# Editing a minibinder against a FeoA family protein

A methionine, flexible and nonpolar, projected from a helix of the target, a FeoA family protein from the Terrabacteria group. Together with nearby strands and loops, that helix formed the site for a 93-residue minibinder. All structures and outcomes below were computed, so every statement about binding reflects a model and not an experiment.

Target sequence: MEASAKPLAISLYNMRPGEKGIVAYFNTKDEAIIKKLMAMGVIPGLPIVLEQRFPSFIIKVGRTRAAIDQDIAKTIYVRLTTGK

Starting binder: DERDRRLFIKYMRELVKILKEVKDEKKRAEKLSKVIKEAKKAFKNPTIAQAFSGLTDLDEEAFRKALINILMIAKLFGYEEAKEVLKELENEQ

This is the structural model for those sequences.
């Protein structure tokens, strides 16, 4: 009965270190950014963990770790998992 | 794999068709979920199956964005029909 207006996915930029989830979508239509994400192994549907925010965003996608800038982090939207 | 390509395009067109034709929000979500569940099981390529897994539990606006992303990725991998499906999705409004 509670309002379902809350988004199910949040920007990776707003995640806390240690949080994990599934890559949902990228909030961009820029083909160059999509290509960059693919090159880093960031693809919709993959599990992703935010390991660090400072001094740079470090993510783990599958078995690969990558450093990304905050502008890229803002484009990645993640459906958080609650520990299951 | 040519079979995975045809199946991918088939399922993506099915999802777009449901978005365009099913007006009832609850029924639309149910039909979309059924297609996604079936698609997740259909592919040899686990990356494609994983992409469909990413479509679950999204509100409709996020779902449309995810479809656009997946179709753009498919186009970049040489799935030319993805370009046509993208146009259809963007003109659905």
């Amino acid at each position: 009965m509670e309002a379902s207006a809350k988004p199910l996915a949040i920007s990776l930029y707003n995640m806390r270190p240690g949080e994990k989830g599934i890559v949902a979508y990228f909030n961009t239509k820029d083909e160059a950014i999509i290509k960059k994400l693919m090159a880093m192994g960031v693809i919709p549907g993959l599990p992703i963990v935010l390991e660090q925010r400072f001094p740079s965003f470090i993510i783990k996608v599958g078995r690969t770790r990558a450093a990304i800038d905050q502008d890229i982090a803002k484009t990645i939207y993640v459906r958080l998992t609650t520990g299951k | 794999d040519e079979r995975d390509r045809r199946l991918f395009i088939k399922y993506m067109r099915e999802l777009v068709k449901i978005l365009k034709e099913v007006k009832d929000e609850k029924k639309r979500a149910e039909k979309l979920s059924k297609v996604i569940k079936e698609a997740k099981k259909a592919f040899k390529n686990p990356t494609i199956a994983q992409a469909f897994s990413g479509l679950t539990d999204l509100d409709e606006e996020a779902f449309r964005k995810a479809l656009i992303n997946i179709l753009m990725i498919a186009k970049l991998f040489g799935y030319e029909e993805a370009k046509e499906v993208l146009k259809e999705l963007e003109n659905e409004q």

The binder's fourth helix ran from the target's Tyr25 and Phe26 to that methionine, Met38, while its third helix and the following loop faced the target's Gly45, Leu46 and Arg79. Each candidate was made from, and compared with, the best design so far, called the parent.

## A66G+I73V

A66G+I73V produced a large predicted loss. The binder's Ile73 had bridged the target's Met38 and Pro44, but valine, one carbon shorter, reached only Met38. Binder position 66 stayed at the margin of the target's Ala24 and Tyr25. Reduced nonpolar contact and glycine's tendency to loosen a helix were both plausible causes.

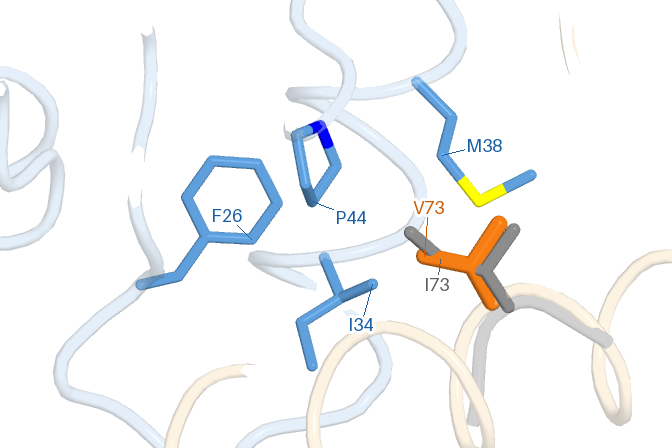
I73V, with the old side chain gray, the new one orange, and the target's Phe26, Ile34, Met38 and Pro44 blue. Only one of the repeated predictions is pictured each time, with dashes for its possible hydrogen bonds; a bond that most other predictions lack is treated as absent in the text.

## D59S+L76N

D59S+L76N ranked worse than the parent. The binder's Leu76 had rested against the target's Glu31, Lys35 and Met38, whereas asparagine kept only Lys35, and neighboring contacts with the target's Lys29 and Met38 vanished. Binder position 59 still only grazed the target's Leu8. A short polar amide was probably a poor cover for methionine.

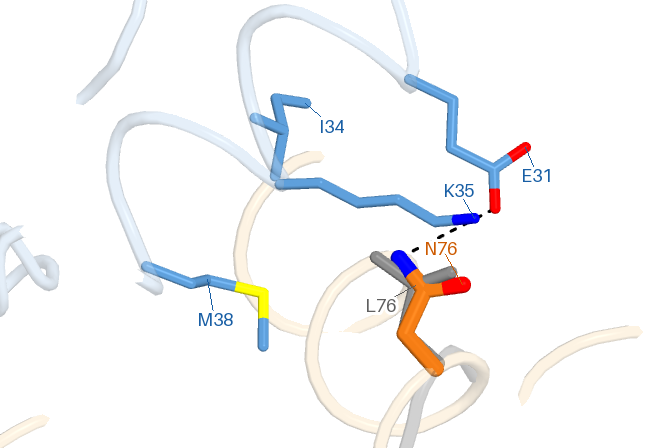
L76N beside the target's Glu31, Ile34, Lys35 and Met38.

## A62L+L76F

With A62L+L76F, the predicted loss was large. The binder's Leu62 met the target's Tyr25, as alanine had, and Phe76 added the target's Ile34 to leucine's contacts. Elsewhere, a backbone hydrogen bond from binder Thr56 to target Arg79 disappeared, along with packing against target Lys29. Either larger side chain may have prevented close seating.

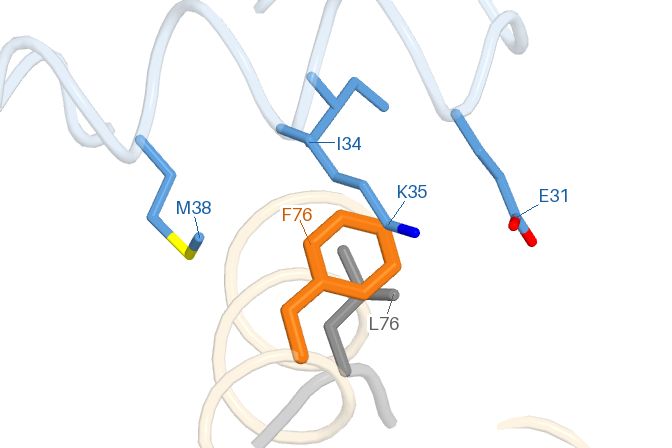
L76F among the target's Glu31, Ile34, Lys35 and Met38.

## K65Y+N69F

K65Y+N69F ranked worse. The binder's Tyr65 preserved lysine's hydrogen bond to the target's Asn27 and spread farther along that loop. Binder Phe69 reached the target's Ile34 and Pro44 but could not reproduce asparagine's hydrogen bond to the backbone of target Phe26. The pose shifted, and binder Ile70 and Ile73 left target Pro44, suggesting that the rings displaced useful packing.

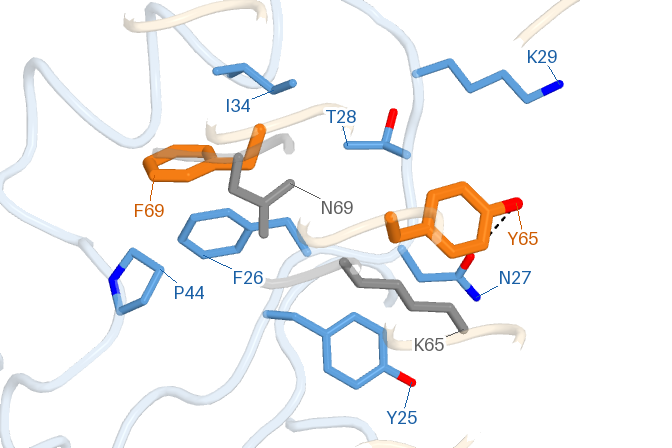
K65Y+N69F with the target's Tyr25, Phe26, Asn27, Ile34 and Pro44.

## Q50W+I70Y

A large predicted loss followed Q50W+I70Y. The binder's Gln50 had hydrogen-bonded to the backbone of target Gly45 and touched Leu46; tryptophan retained only packing against Gly45. Binder Tyr70 met the target's Pro44, as isoleucine had. The bulky rings found no new partners and may have fitted poorly here.

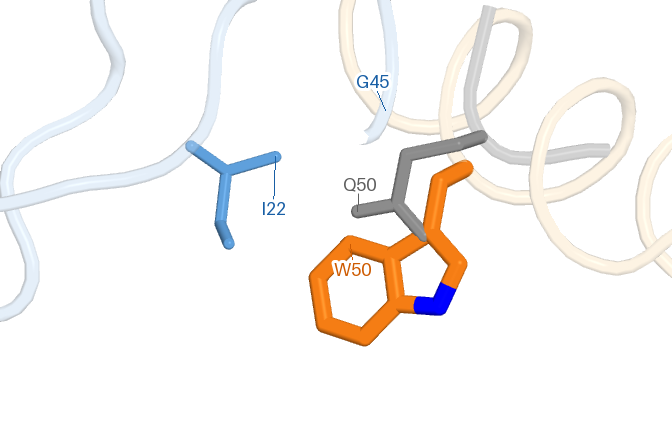
Q50W near the target's Ile22 and Gly45, with the old binder superimposed on the new pose.

## N69Y+E90D

N69Y+E90D ranked far worse, and the model could not place the binder reliably. In the parent, binder Asn69 had bonded to the backbone of target Phe26, while binder Glu90 only brushed target Lys29. Crowding by tyrosine seemed the likelier cause, although the uncertain structure could not confirm it.

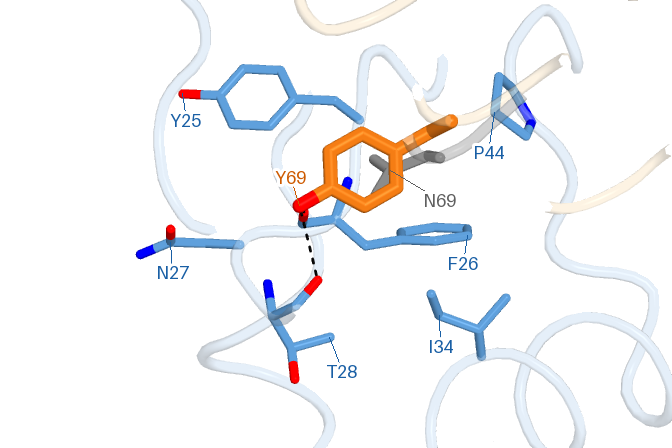
N69Y with the target's Tyr25, Phe26, Ile34 and Pro44.

## L58A+A66D

L58A+A66D brought a large predicted loss, with no dependable binding pose. The binder's Leu58 and Ala66 had made only glancing contacts, both near the target's Ala24. Aspartate may have put a charge where water could not reach it, or removing leucine may have unsettled the binder's loop.

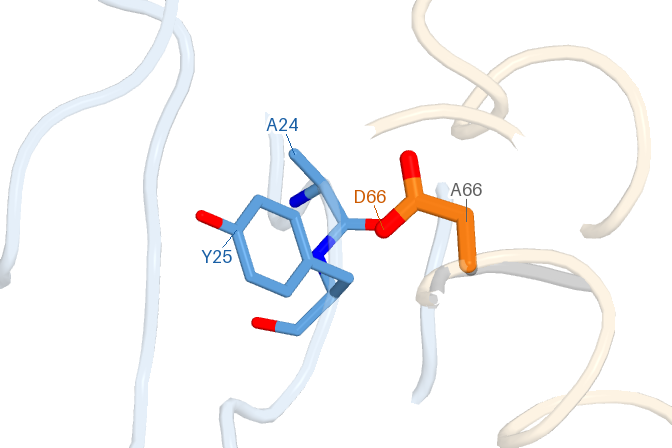
A66D beside the target's Ala24 and Tyr25, with the variant superimposed on the parent's pose.

## D57Q+K65T

D57Q+K65T ranked level with the parent and was not retained. Glutamine at binder position 57 settled against the target's Arg79, which aspartate had only skimmed. Binder Thr65 kept contact with target Tyr25 but lost the hydrogen bond to Asn27, while binder Ile73 gained target Ile34. That bond appeared dispensable, or the new packing offset it.

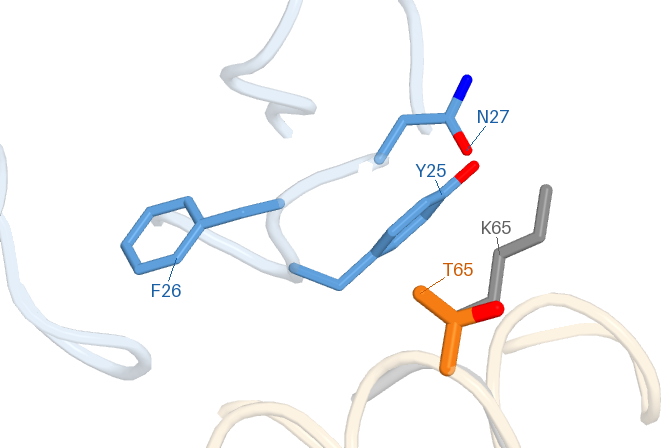
K65T next to the target's Tyr25, Phe26 and Asn27.

## Q50R+G54D

Q50R+G54D gave a predicted loss. The binder's Arg50 exchanged glutamine's contacts with target Gly45 and Leu46 for Pro47. Binder Asp54, replacing a glycine that hardly met the target, touched its Ile22 and formed a salt bridge with its Arg79. However, binder Thr56 lost its backbone bond to Arg79, and binder Ile73 left target Pro44. The new charge pair may have cost more than it supplied.

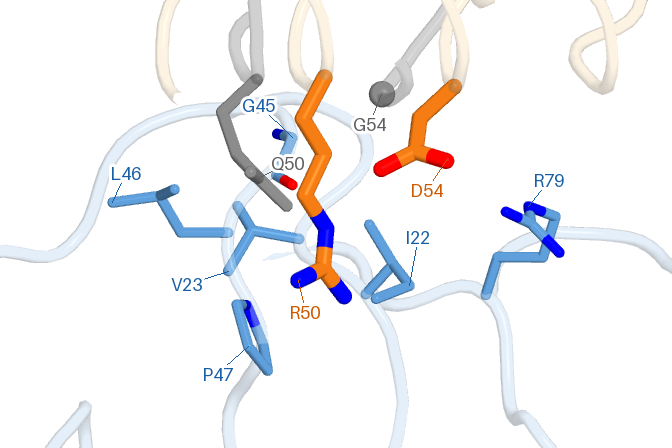
Q50R+G54D with the target's Ile22, Gly45, Leu46, Pro47 and Arg79.

## L58F+K65F

The L58F+K65F candidate ranked worse. The binder's Phe58 made no persistent target contact where leucine had made faint ones. Binder Phe65 lay along the target's Tyr25, Asn27 and Thr28 without lysine's hydrogen bond. Since threonine had also lacked that bond in an unchanged ranking, ring bulk or the loop edit was the likelier explanation.

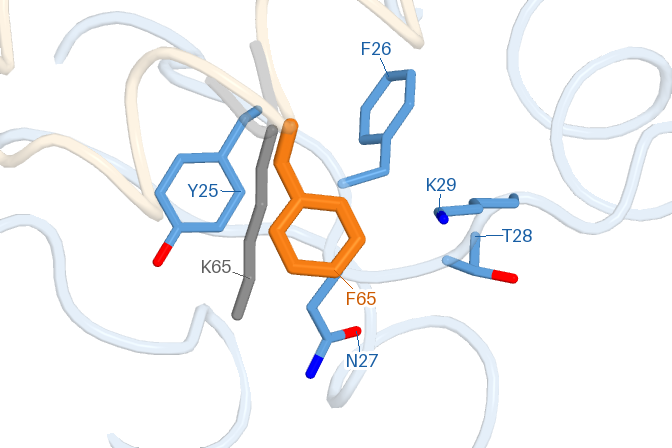
K65F along the target's Tyr25, Asn27 and Thr28.

## D57Y+I68K

D57Y+I68K made little predicted difference, so the parent stood. The binder's Tyr57 leaned on the target's Arg79 more fully than aspartate had, but binder Thr56 lost its backbone bond there. Replacing binder Ile68 with lysine removed a contact with target Lys29, perhaps through charge repulsion, and binder Met72 also left that lysine. These changes may have balanced.

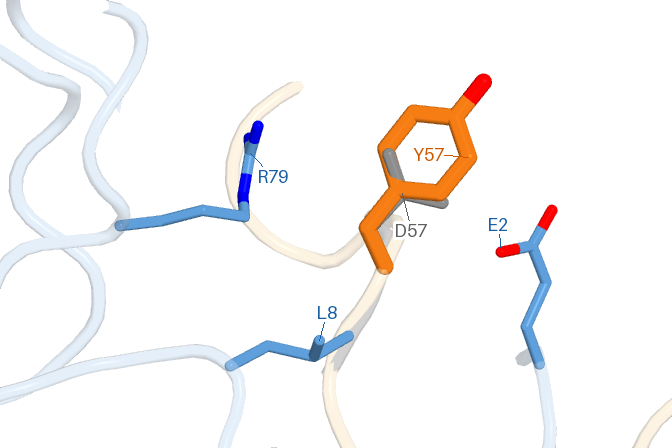
D57Y near the target's Leu8 and Arg79.

## G54D+L58R

G54D+L58R resulted in a predicted loss. The binder's Asp54 again touched target Ile22 and paired with Arg79, and binder Thr56 again lost its backbone bond. Binder Arg58 held no lasting target contact. The recurrence suggested that aspartate disturbed the arrangement around the target's arginine, though it was never tested alone.

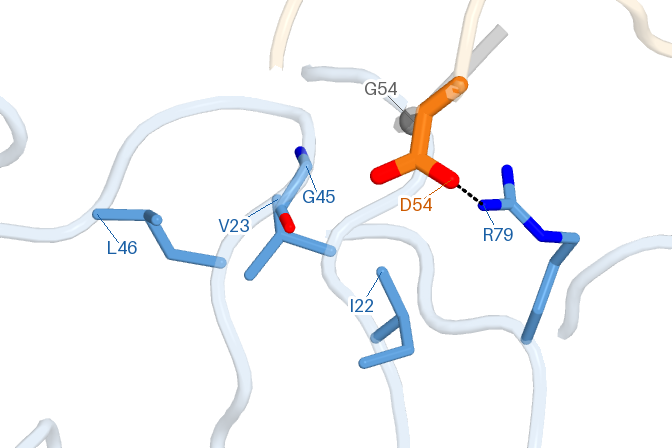
G54D with the target's Ile22, Gly45 and Arg79.

## A51K+D59H

A51K+D59H ranked worse. The binder's Lys51 and His59 reached a little farther than their predecessors, yet only skirted the target's Ile43 to Gly45 and Lys6 to Leu8, respectively. Binder Ile68 lost target Lys29, and binder Leu76 lost target Glu31. The local contacts offered no clear explanation.

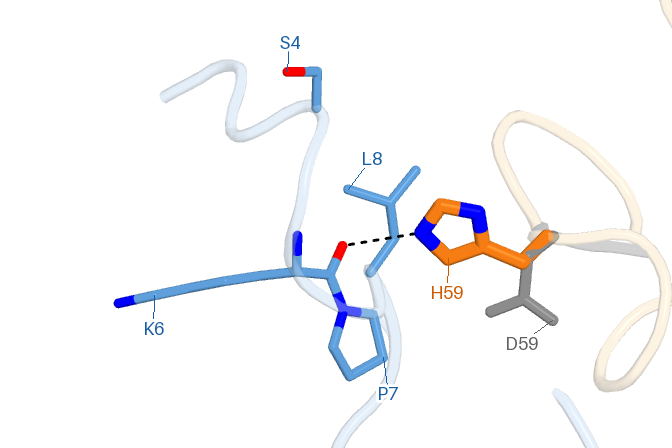
D59H near the target's Lys6, Pro7 and Leu8.

## T47I+N69S

T47I+N69S gave a predicted gain and became the parent. The binder's Ile47 made nonpolar contact with the target's Ile43, which threonine had merely approached. Binder Ser69 preserved the hydrogen bond to the backbone of target Phe26 and met Tyr25. Binder Ile73 gained target Phe26, Leu76 gained target Ile34, and Leu58 gained target Arg79, although the bond to target Asn27 and some packing against Lys29 and Glu31 were lost. Serine may have let the helix settle closer, but either edit could have supplied the gain.

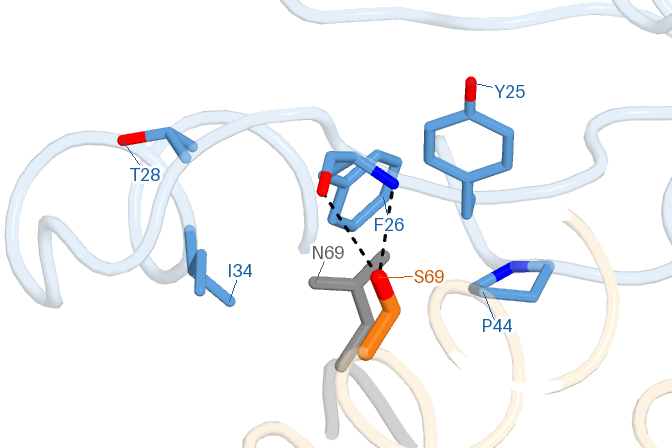
N69S beside the target's Tyr25, Phe26, Ile34 and Pro44.

## L58T+I70G

Against this new parent, L58T+I70G ranked far worse. The binder's Thr58 largely withdrew from the target's Arg79, and Gly70 had no side chain to cover the target's Pro44. Binder Ile47 also lost target Ile43, while new contacts formed elsewhere with target Arg79 and Met38. Glycine probably left a gap and weakened the helix, though the loop edit could also have contributed.

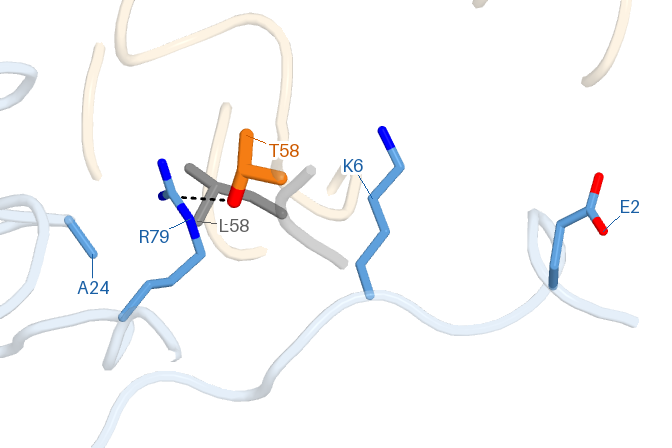
L58T with the target's Ala24 and Arg79.

## Q50H+D59R

Q50H+D59R left the ranking essentially unchanged and was set aside. The binder's His50 kept the target's Leu46 but surrendered the hydrogen bond to Gly45. Binder Arg59 rested against target Leu8, which aspartate had hardly reached. Glutamine's bond therefore seemed replaceable, at least in this combination.

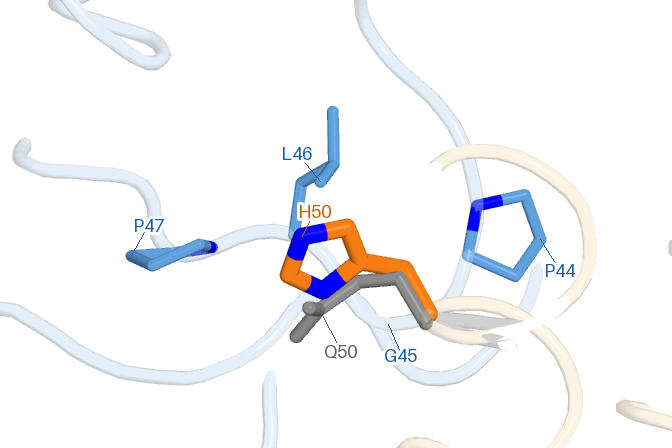
Q50H beside the target's Gly45, Leu46 and Pro47.

## Q50R+A51M

Q50R+A51M ranked better, and both edits were kept. The binder's Arg50 lay against the target's Leu46 without glutamine's bond to Gly45. Binder Met51 reached target Ile43, beyond alanine's range, and binder Ser69 gained packing against target Phe26. Contacts from binder Thr56 and Leu58 to target Arg79 were lost. Q50R had earlier accompanied a predicted loss, so extra nonpolar cover from methionine was an attractive explanation, but the partner edit and parent both differed.

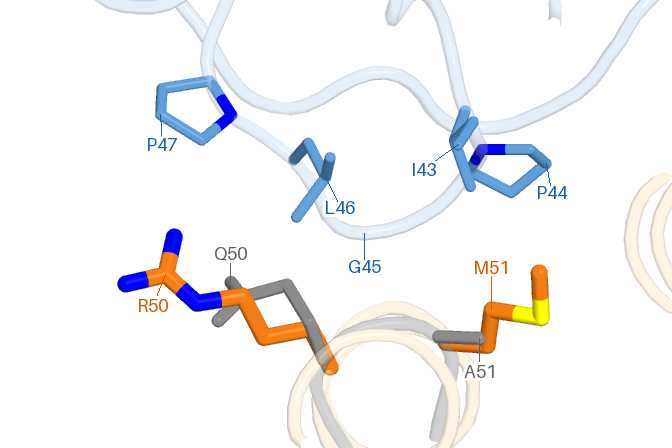
Q50R+A51M with the target's Ile43, Pro44, Gly45 and Leu46.

## The resulting design

The best design carried T47I+Q50R+A51M+N69S. It ranked far better than the starting binder, and its interface was predicted with confidence.

Final binder: DERDRRLFIKYMRELVKILKEVKDEKKRAEKLSKVIKEAKKAFKNPIIARMFSGLTDLDEEAFRKALISILMIAKLFGYEEAKEVLKELENEQ

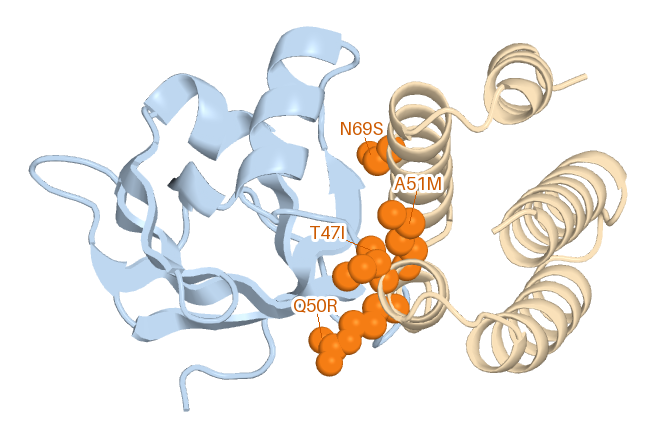
The whole final complex, with the target pale blue, the binder pale orange, and side chains changed from the start shown as orange spheres.

## What this target wants from a binder

The predictions favored medium-sized nonpolar side chains along the binder's fourth helix: Ile70 on the target's Pro44, Met72 on its Lys29 and Ile34, Ile73 across its Phe26, Met38 and Pro44, and Leu76 on its helix around Met38. They also favored a small hydrogen-bonding residue at binder position 69, directed at the backbone of target Phe26. Binder Ala62 and Lys65 flanked target Tyr25, while binder Lys75 and Glu90 formed peripheral salt bridges with target Glu31 and Lys29, respectively.

On the third helix, the favored design covered the target's Ile43 with binder Ile47 and Met51, and its Leu46 with binder Ile47 and Arg50. Binder positions 57 and 59 appeared relatively tolerant.

Because edits came in pairs, the cautions remained inferences. The predictions disfavored candidates with aromatic rings at binder positions 65, 69, 70 or 76, tryptophan at 50, aspartate at 54 or 66, glycine in the fourth helix, smaller residues at 73 or 76, or a replacement for Leu58. Overall, they favored close nonpolar fit around a small polar anchor over added bulk.